The target is a DUF2690 domain-containing protein from Streptomyces, and the sequence used may be a single domain of it. The binding site consists of two loop segments and side chains from nearby strands, mixing aromatic and charged residues.

Target sequence: MKLLCGNVARATVLVAATLFSTLGAAGAAQAEPSVQAAAGTCYHKSDAYTARTATVDTIKIELRYSPSLRCSWGRITNADPGDKVWVDRSYDGGRTWEGPLNVTTVQTGSDTFTDARYNGGNLMRACGKNDSTGNVRCTSWW

Starting design, a 66-residue helical minibinder: MTEEEKRVKALALEYANKAKSSRQRRILRRYIAGDIETFLAWLNDLETDDPFWQELKHEVFRIFDQ

The predicted pose of the binder on its target:
Amino acid sequence: MKLLCGNVARATVLVAATLFSTLGAAGAAQAEPSVQAAAGTCYHKSDAYTARTATVDTIKIELRYSPSLRCSWGRITNADPGDKVWVDRSYDGGRTWEGPLNVTTVQTGSDTFTDARYNGGNLMRACGKNDSTGNVRCTSWW
Amino acid sequence: MTEEEKRVKALALEYANKAKSSRQRRILRRYIAGDIETFLAWLNDLETDDPFWQELKHEVFRIFDQ
């Protein structure tokens, strides 16, 4: 927590606010924090299925999801060397997100995929970029 | 996880045998003898610019993303 130069009249504000809010603002049911602590072991696992798709130009973008691990990754196919895939992750319903995570470039061939990341208690999407055009598209949140 | 596990271990052994670095070899031989899920998780989380590891990582991931 921020505890650097506390000096401020902090105690009165916060403590008073809590005691003072008992007057009628029953905030007993505060927002539950996202369950992020159980970031389990992630890896690509063959029980995965495609939870979301999108297309940018001719590139197919997939968000792949392993239900046994609760882990997701991005995959692009019909791509060319230079094209990119990444994932974004949100803990607040897509209002803000971490990303681009693990930007991965097709080196050879026509496909690639990102690392797997925990997708339990949060939302993830896969995004792709056509390097030749600069066009970017993302799946909806999963 | 039988056939895919065998393929991963064979691939890890192949890479261990061609590794130029003694550290690369020791890491791979340790995981070949150990639990496959520990190896997969370690490889998944590995951030590296070393083509040796990048190529192995990509080949292993492709085994599971068919």
């Amino acid at each position: 927590m921020k505890l650097l130069c506390g000096n401020v009249a902090r105690a009165t504000v916060l403590v008073a606010a809590t005691l003072f809010s008992t007057l009628g603002a029953a905030g007993a049911a505060q927002a539950e924090p996202s369950v992020q602590a159980a970031a389990g072991t992630c890896y690509h696992k063959s029980d995965a299925y495609t939870a979301r798709t999108a297309t940018v130009d001719t590139i197919k973008i997939e968000l792949r999801y392993s239900p046994s691990l609760r882990c997701s990754w991005g995959r692009i196919t019909n791509a060319d060397p230079g094209d990119k895939v990444w994932v974004d992750r949100s803990y607040d319903g897509g209002r803000t997100w971490e990303g681009p995570l693990n930007v991965t470039t097709v080196q050879t061939g026509s496909d690639t995929f990102t690392d797997a990341r925990y997708n339990g208690g949060n939302l993830m999407r896969a995004c792709g970029k056509n390097d030749s055009t600069g066009n970017v598209r993302c799946t909806s949140w999963w | 996880m039988t056939e895919e596990e065998k393929r991963v271990k064979a691939l890890a052994l192949e890479y261990a045998n061609k590794a130029k670095s003694s550290r690369q070899r020791r890491i791979l031989r340790r995981y070949i003898a150990g639990d496959i899920e520990t190896f997969l998780a370690w490889l998944n989380d590995l951030e590296t610019d070393d083509p040796f590891w990048q190529e192995l990582k990509h080949e292993v991931f492709r085994i599971f993303d068919q």

Helix 3 of the binder lies against Cys42, Tyr43 and Ala116 in the target's loops. Helix 4 meets the target's His44, Lys45, Asp111, Phe113 and Asp115 and reaches its strand residues Arg64, Trp73 and Arg75. All structures and binding changes are computed, and none is confirmed by measurement. Each trial makes one mutation in the template, meaning the best design so far.

Trial 1 makes N44I in helix 3. Binder Asn44 hydrogen-bonds to the backbone of target Cys42 and Ala116 and rests against both residues and Tyr43. In the N44I variant, predicted recognition of the target is far poorer, and the template stands. No reliable binding arrangement emerges, probably because the isoleucine side chain cannot form those hydrogen bonds.

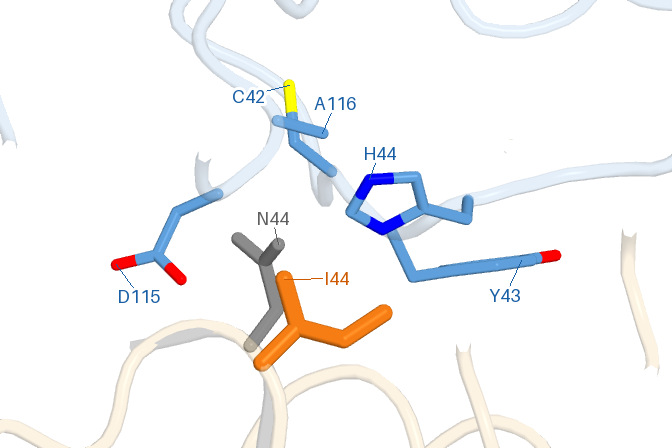
N44I laid onto the template's pose, with the old side chain gray, the new one orange and target Cys42, Tyr43 and Ala116 blue. These views use one predicted model apiece and draw its polar contacts as dashes; the text follows the consensus of the predictions, so the two can differ.

Trial 2 makes F61T in helix 4, where binder Phe61 lies against target His44. With this mutation, the binder is predicted to bind more strongly, and the variant becomes the template. The binder shifts so that Thr61 touches both His44 and Phe113 of the target, while binder Phe64 leaves target Lys45. The smaller side chain may let the helix seat better against the two rings.

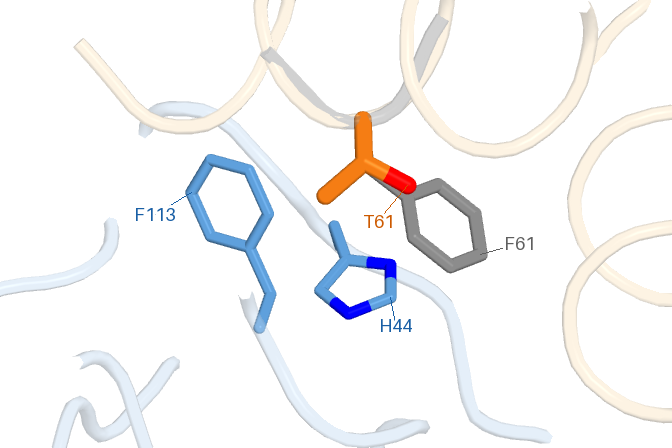
F61T with target His44 and Phe113, the old binder laid onto the new pose.

Trial 3 makes D49Y in a binder loop, where Asp49 only grazes target Lys2. Were the binder to take on D49Y, the expected result would be weaker binding, so the mutation is dropped. Tyr49 finds no lasting partner on the target, and the binder moves. The contacts do not explain the loss.

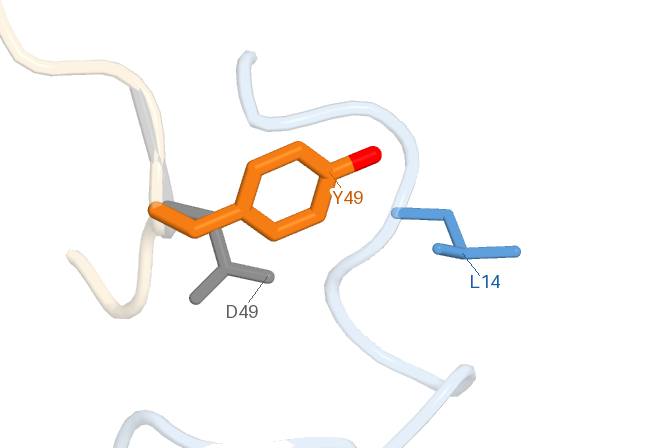
D49Y with target Leu14, the old binder laid onto the new pose.

Trial 4 makes Q54I in helix 4, replacing a glutamine that has no consistent contact with the target. Swapping in Q54I is predicted to leave an about equally good binder, and the template stays. Although the pose changes, Ile54 is also unengaged, which probably accounts for the tolerance.

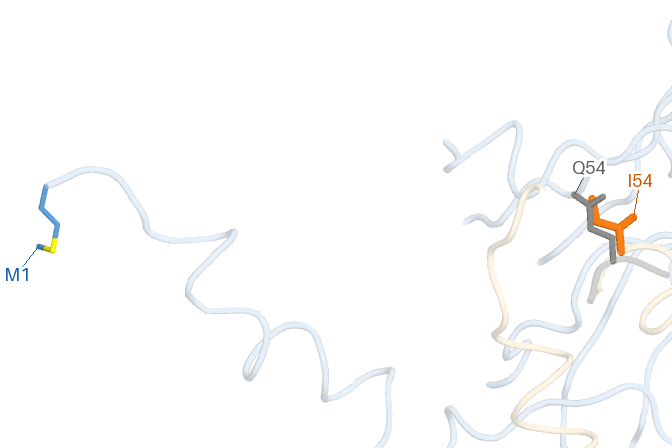
Q54I, shown with target Met1.

Trial 5 makes F64L near the end of helix 4, where binder Phe64 rests on target His44. Against the target, the F64L variant is predicted to perform better than the template, and it is carried forward. Leu64 keeps the His44 contact, and binder Glu4 now packs against target Ser46. Leucine may fit beside the histidine more easily than a bulkier, rigid ring.

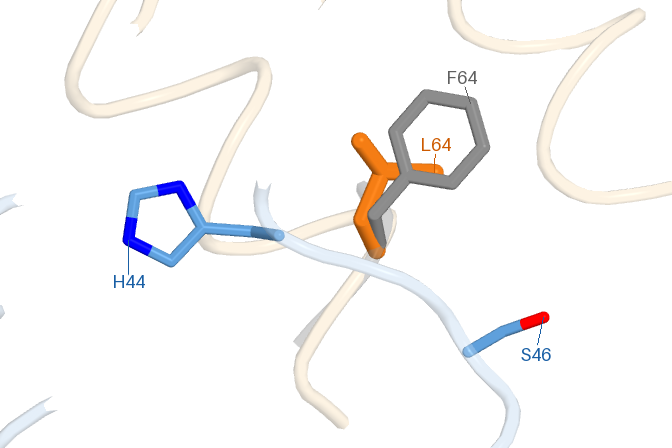
F64L, shown with target His44 and Ser46.

Trial 6 makes D65I. Binder Asp65 forms salt bridges with target Arg64 and Arg75, hydrogen-bonds to Trp73 and touches Phe113, while its backbone bonds to Arg75. In the D65I variant, modelled recognition is poorer, and the template is kept. In a shifted pose, Ile65 lies against target His44, Trp73 and Phe113. Binder Arg62 gains a hydrogen bond to the backbone of target Asp111, and binder Glu4 loses its packing with Ser46. The new contacts apparently fail to repay the polar bonds lost at position 65.

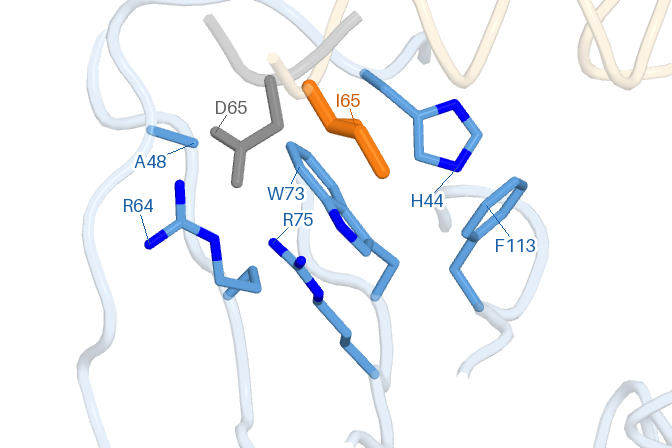
D65I among target His44, Arg64, Trp73, Arg75 and Phe113.

Trial 7 makes A41V in helix 3, where binder Ala41 lightly brushes target Thr41, Cys42 and Tyr43. So edited, the binder is expected to bind about as strongly, and the mutation is not adopted. Val41 sits against target Thr41 and Tyr43, and binder Glu37 gains a hydrogen bond to Tyr43. These extra contacts seem to bring little net benefit.

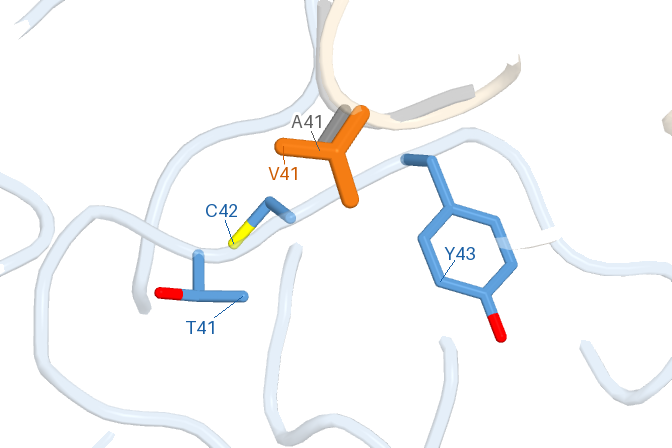
A41V beside target Thr41, Cys42 and Tyr43.

Trial 8 makes N44D, replacing the binder amide that bonds to the backbone of target Cys42 and Ala116. Were the binder to take on N44D, the predicted result would be a large loss of binding, so Asn44 stays. The variant has no dependable pose. Aspartate is nearly the same shape as asparagine but is charged and cannot donate a hydrogen bond, which suggests that the amide NH2 matters here.

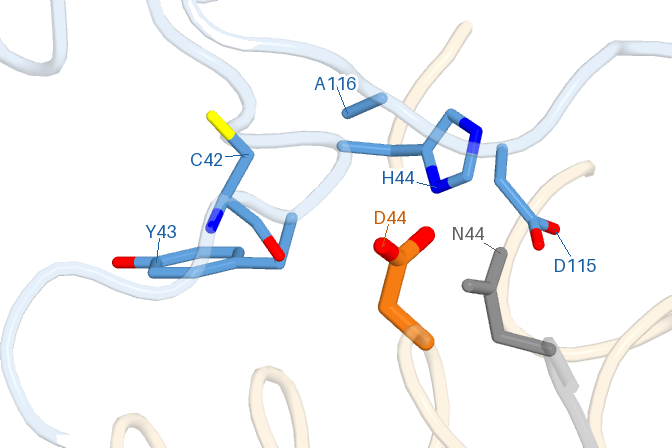
N44D with target Cys42, Tyr43, Asp115 and Ala116.

Trial 9 makes A41F at the binder alanine that skims target Thr41, Cys42 and Tyr43. Swapping in A41F leaves a far weaker predicted binder, and it is discarded. Phe41 presses on all three residues, the pose changes, and binder Asp65 loses its packing against target Arg75. The space seems to admit valine, whereas a phenyl ring may push the binder out of position.

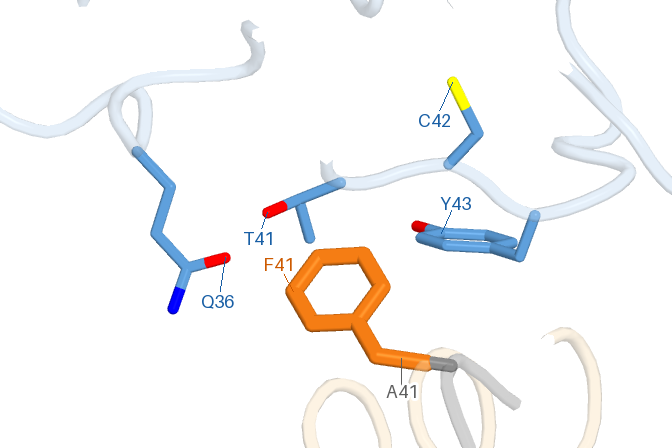
A41F beside target Gln36, Thr41, Cys42 and Tyr43.

Trial 10 makes K57E in helix 4, where binder Lys57 forms a salt bridge with target Asp115. The K57E variant is computed to perform far worse than the template, which is retained. No well-defined complex is obtained. Reversing the charge probably turns attraction to Asp115 into repulsion.

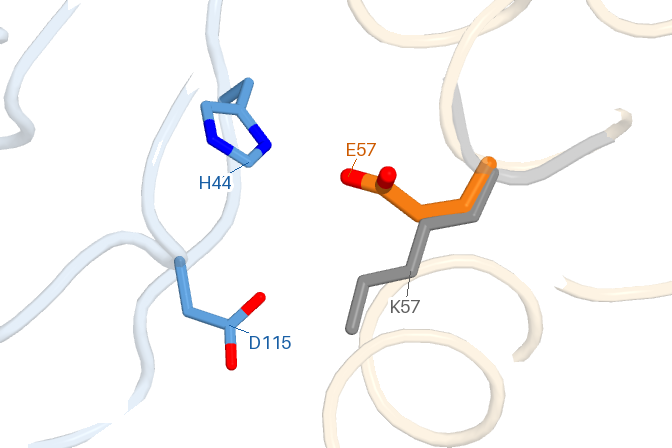
K57E laid onto the template's pose, with target His44 and Asp115.

Trial 11 makes L64Y at the binder leucine that contacts target His44. In the L64Y variant, predicted recognition is poorer, and Leu64 remains. Tyr64 makes only glancing contact with target His44, Lys45 and Ser46. Binder Glu4 loses its packing with Ser46, although binder Glu37 gains a hydrogen bond to target Tyr43. As with phenylalanine, an aromatic ring appears to fit here less well than leucine.

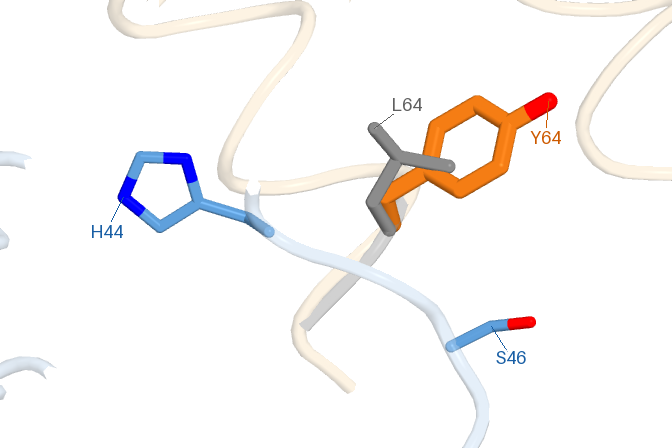
L64Y, shown with target His44 and Ser46.

Trial 12 makes L64P, again replacing the leucine against target His44. With this mutation, the binder is predicted to bind far less strongly, and the template is unchanged. The variant cannot be placed on the target with confidence. Proline lacks a backbone NH and may distort the end of helix 4, disturbing the neighbouring Asp65 as well.

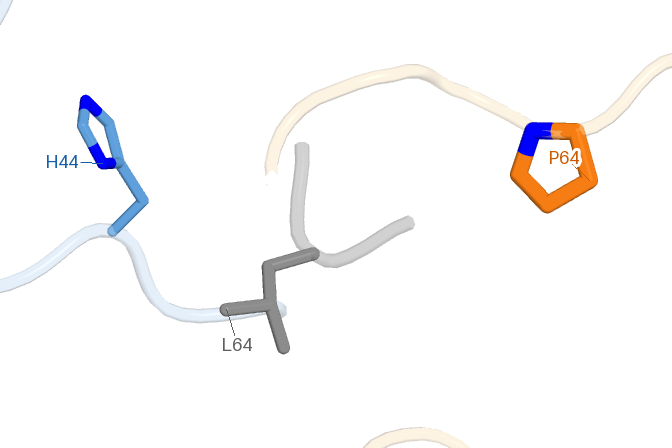
L64P laid onto the template's pose, with target His44.

Trial 13 makes R62F in helix 4. Binder Arg62 forms a salt bridge with target Asp111 and lies against Phe113. Taking on R62F would bring a large loss of predicted binding, so the arginine is kept. No reliable pose is found. Phenylalanine could in principle pack with Phe113, but it cannot pair with the aspartate, a likely cause of the loss.

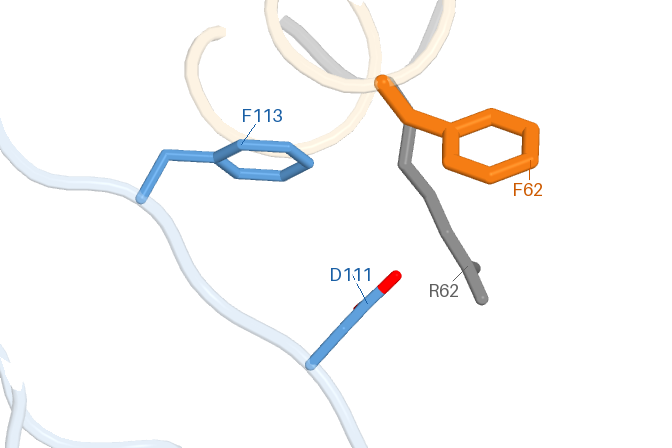
R62F laid onto the template's pose, with target Asp111 and Phe113.

Trial 14 makes D65N at the binder aspartate that pairs with target Arg64 and Arg75 and contacts Trp73 and Phe113. Swapping in D65N is predicted to give a stronger binder, which becomes the template. The salt bridges go, but Asn65 hydrogen-bonds to target His44, Arg64 and Trp73, packs against Trp73 and Phe113, and keeps its backbone bond to Arg75. An amide both donates and accepts hydrogen bonds, which may suit this mixed surface better than a charge that is costly to strip of water.

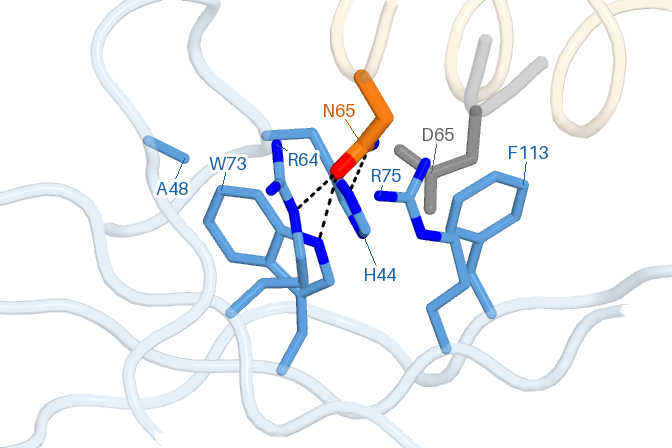
D65N among target His44, Arg64, Trp73, Arg75 and Phe113.

Trial 15 makes N44M, where binder Asn44 still bonds to the backbone of target Cys42 and Ala116. In the N44M variant, computed recognition is far poorer, and the mutation is rejected. The binding arrangement is uncertain. Flexible methionine fares as poorly as branched isoleucine, pointing to the missing hydrogen bonds more than to shape.

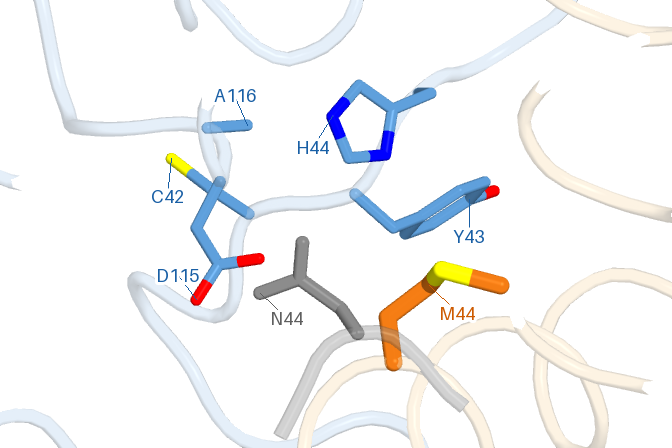
N44M with target Cys42, Tyr43 and Ala116.

Trial 16 makes I27L in helix 2, where binder Ile27 has no persistent target contact. Edited in this way, the binder is expected to bind about as strongly, and the template stands. Leu27 likewise holds no target residue, so this conservative exchange probably leaves the interface undisturbed.

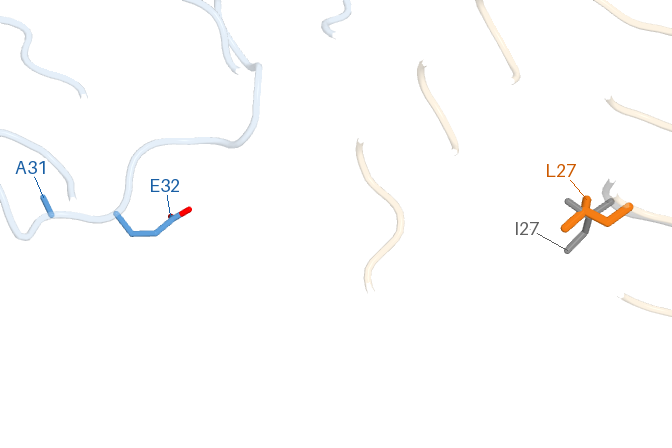
I27L, shown with target Ala31 and Glu32.

Trial 17 makes R30M, also in helix 2, at an arginine with no stable partner on the target. Were the binder to take on R30M, the modelled result would be a large loss of binding, so Arg30 stays. Met30 touches target Val35, the binder shifts, and its Asn65 loses the hydrogen bond to target His44. The new contact may draw the binder out of place, or the arginine may support its fold; the contacts do not settle the cause.

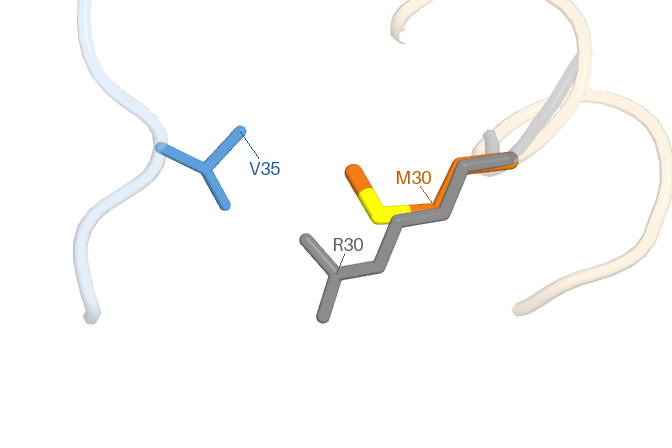
R30M with target Val35, the old binder laid onto the new pose.

Trial 18 makes R62A, removing the binder side chain that pairs with target Asp111 and rests against it and Phe113. Swapping in R62A is predicted to leave a far weaker binder, and it is set aside. The pose moves, and Ala62 keeps no hold on the target. Since both a large and a small nonpolar replacement fare badly, this position probably needs arginine's charge and reach.

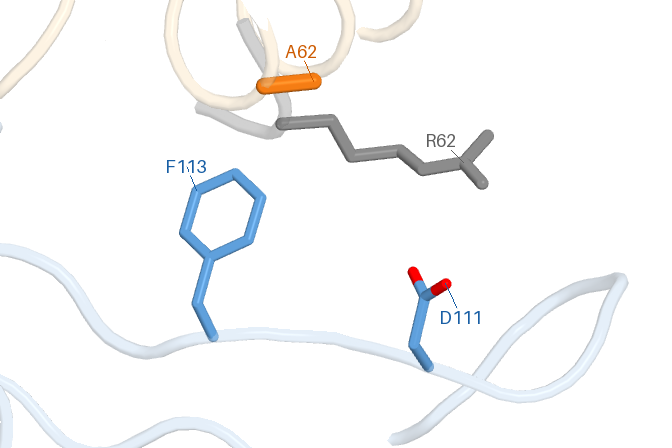
R62A beside target Asp111 and Phe113.

Trial 19 makes N65S, where binder Asn65 hydrogen-bonds to target His44, Arg64 and Trp73 and touches Phe113. Against the target, the N65S variant is predicted to perform far worse than the template, which is kept. Ser65 retains only the backbone bond to target Arg75. The binder shifts and its His58 loses hydrogen bonds to target Asp111, although its Glu37 gains one to Tyr43. Serine is probably too short to reach the amide's partners.

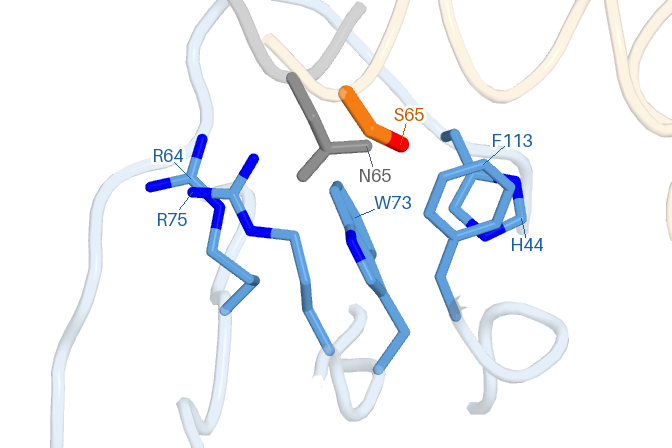
N65S among target His44, Arg64, Trp73, Arg75 and Phe113.

The best design overall carries F61T, F64L and D65N. It is predicted to bind far better than the starting design, and its interface is modelled with confidence.

Final sequence: MTEEEKRVKALALEYANKAKSSRQRRILRRYIAGDIETFLAWLNDLETDDPFWQELKHEVTRILNQ

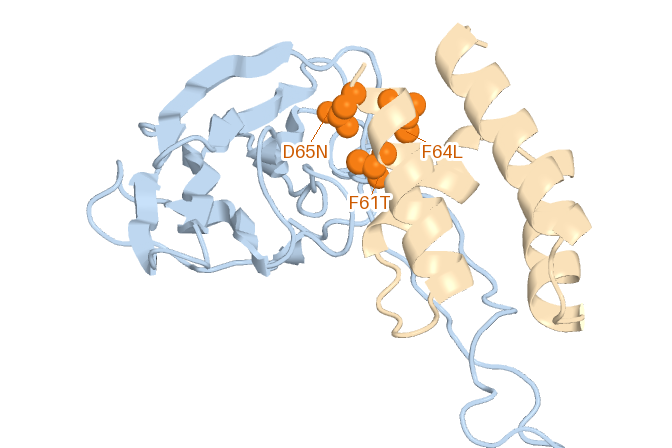
The final complex, with the target pale blue, the binder pale orange and the side chains from F61T, F64L and D65N as orange spheres.

For this target, the predictions favor a binder with well-matched polar anchors. Binder position 44 needs the asparagine amide against the backbone of target Cys42 and Ala116, and isoleucine, methionine and aspartate do not substitute. Positions 57 and 62 call for long, positive side chains, lysine facing target Asp115 and arginine facing Asp111 and Phe113. At position 65, asparagine bonded to target His44, Arg64 and Trp73 is preferred to aspartate, isoleucine or serine, even with target arginines close by.

Around target His44, the predictions favor modest side chains over aromatic ones, with threonine at binder position 61 and leucine at 64. Binder Glu37 and Leu40 on target Tyr43, His58 on target Asp111 and Phe113, and Glu4 on target Ser46 complete the modelled interface, though none is varied here. The predictions argue against a negative charge at binder position 57, nonpolar residues at 62, a bulky ring at 41 and proline at 64. They also disfavor R30M and D49Y, so a residue with little target contact is not necessarily free to change.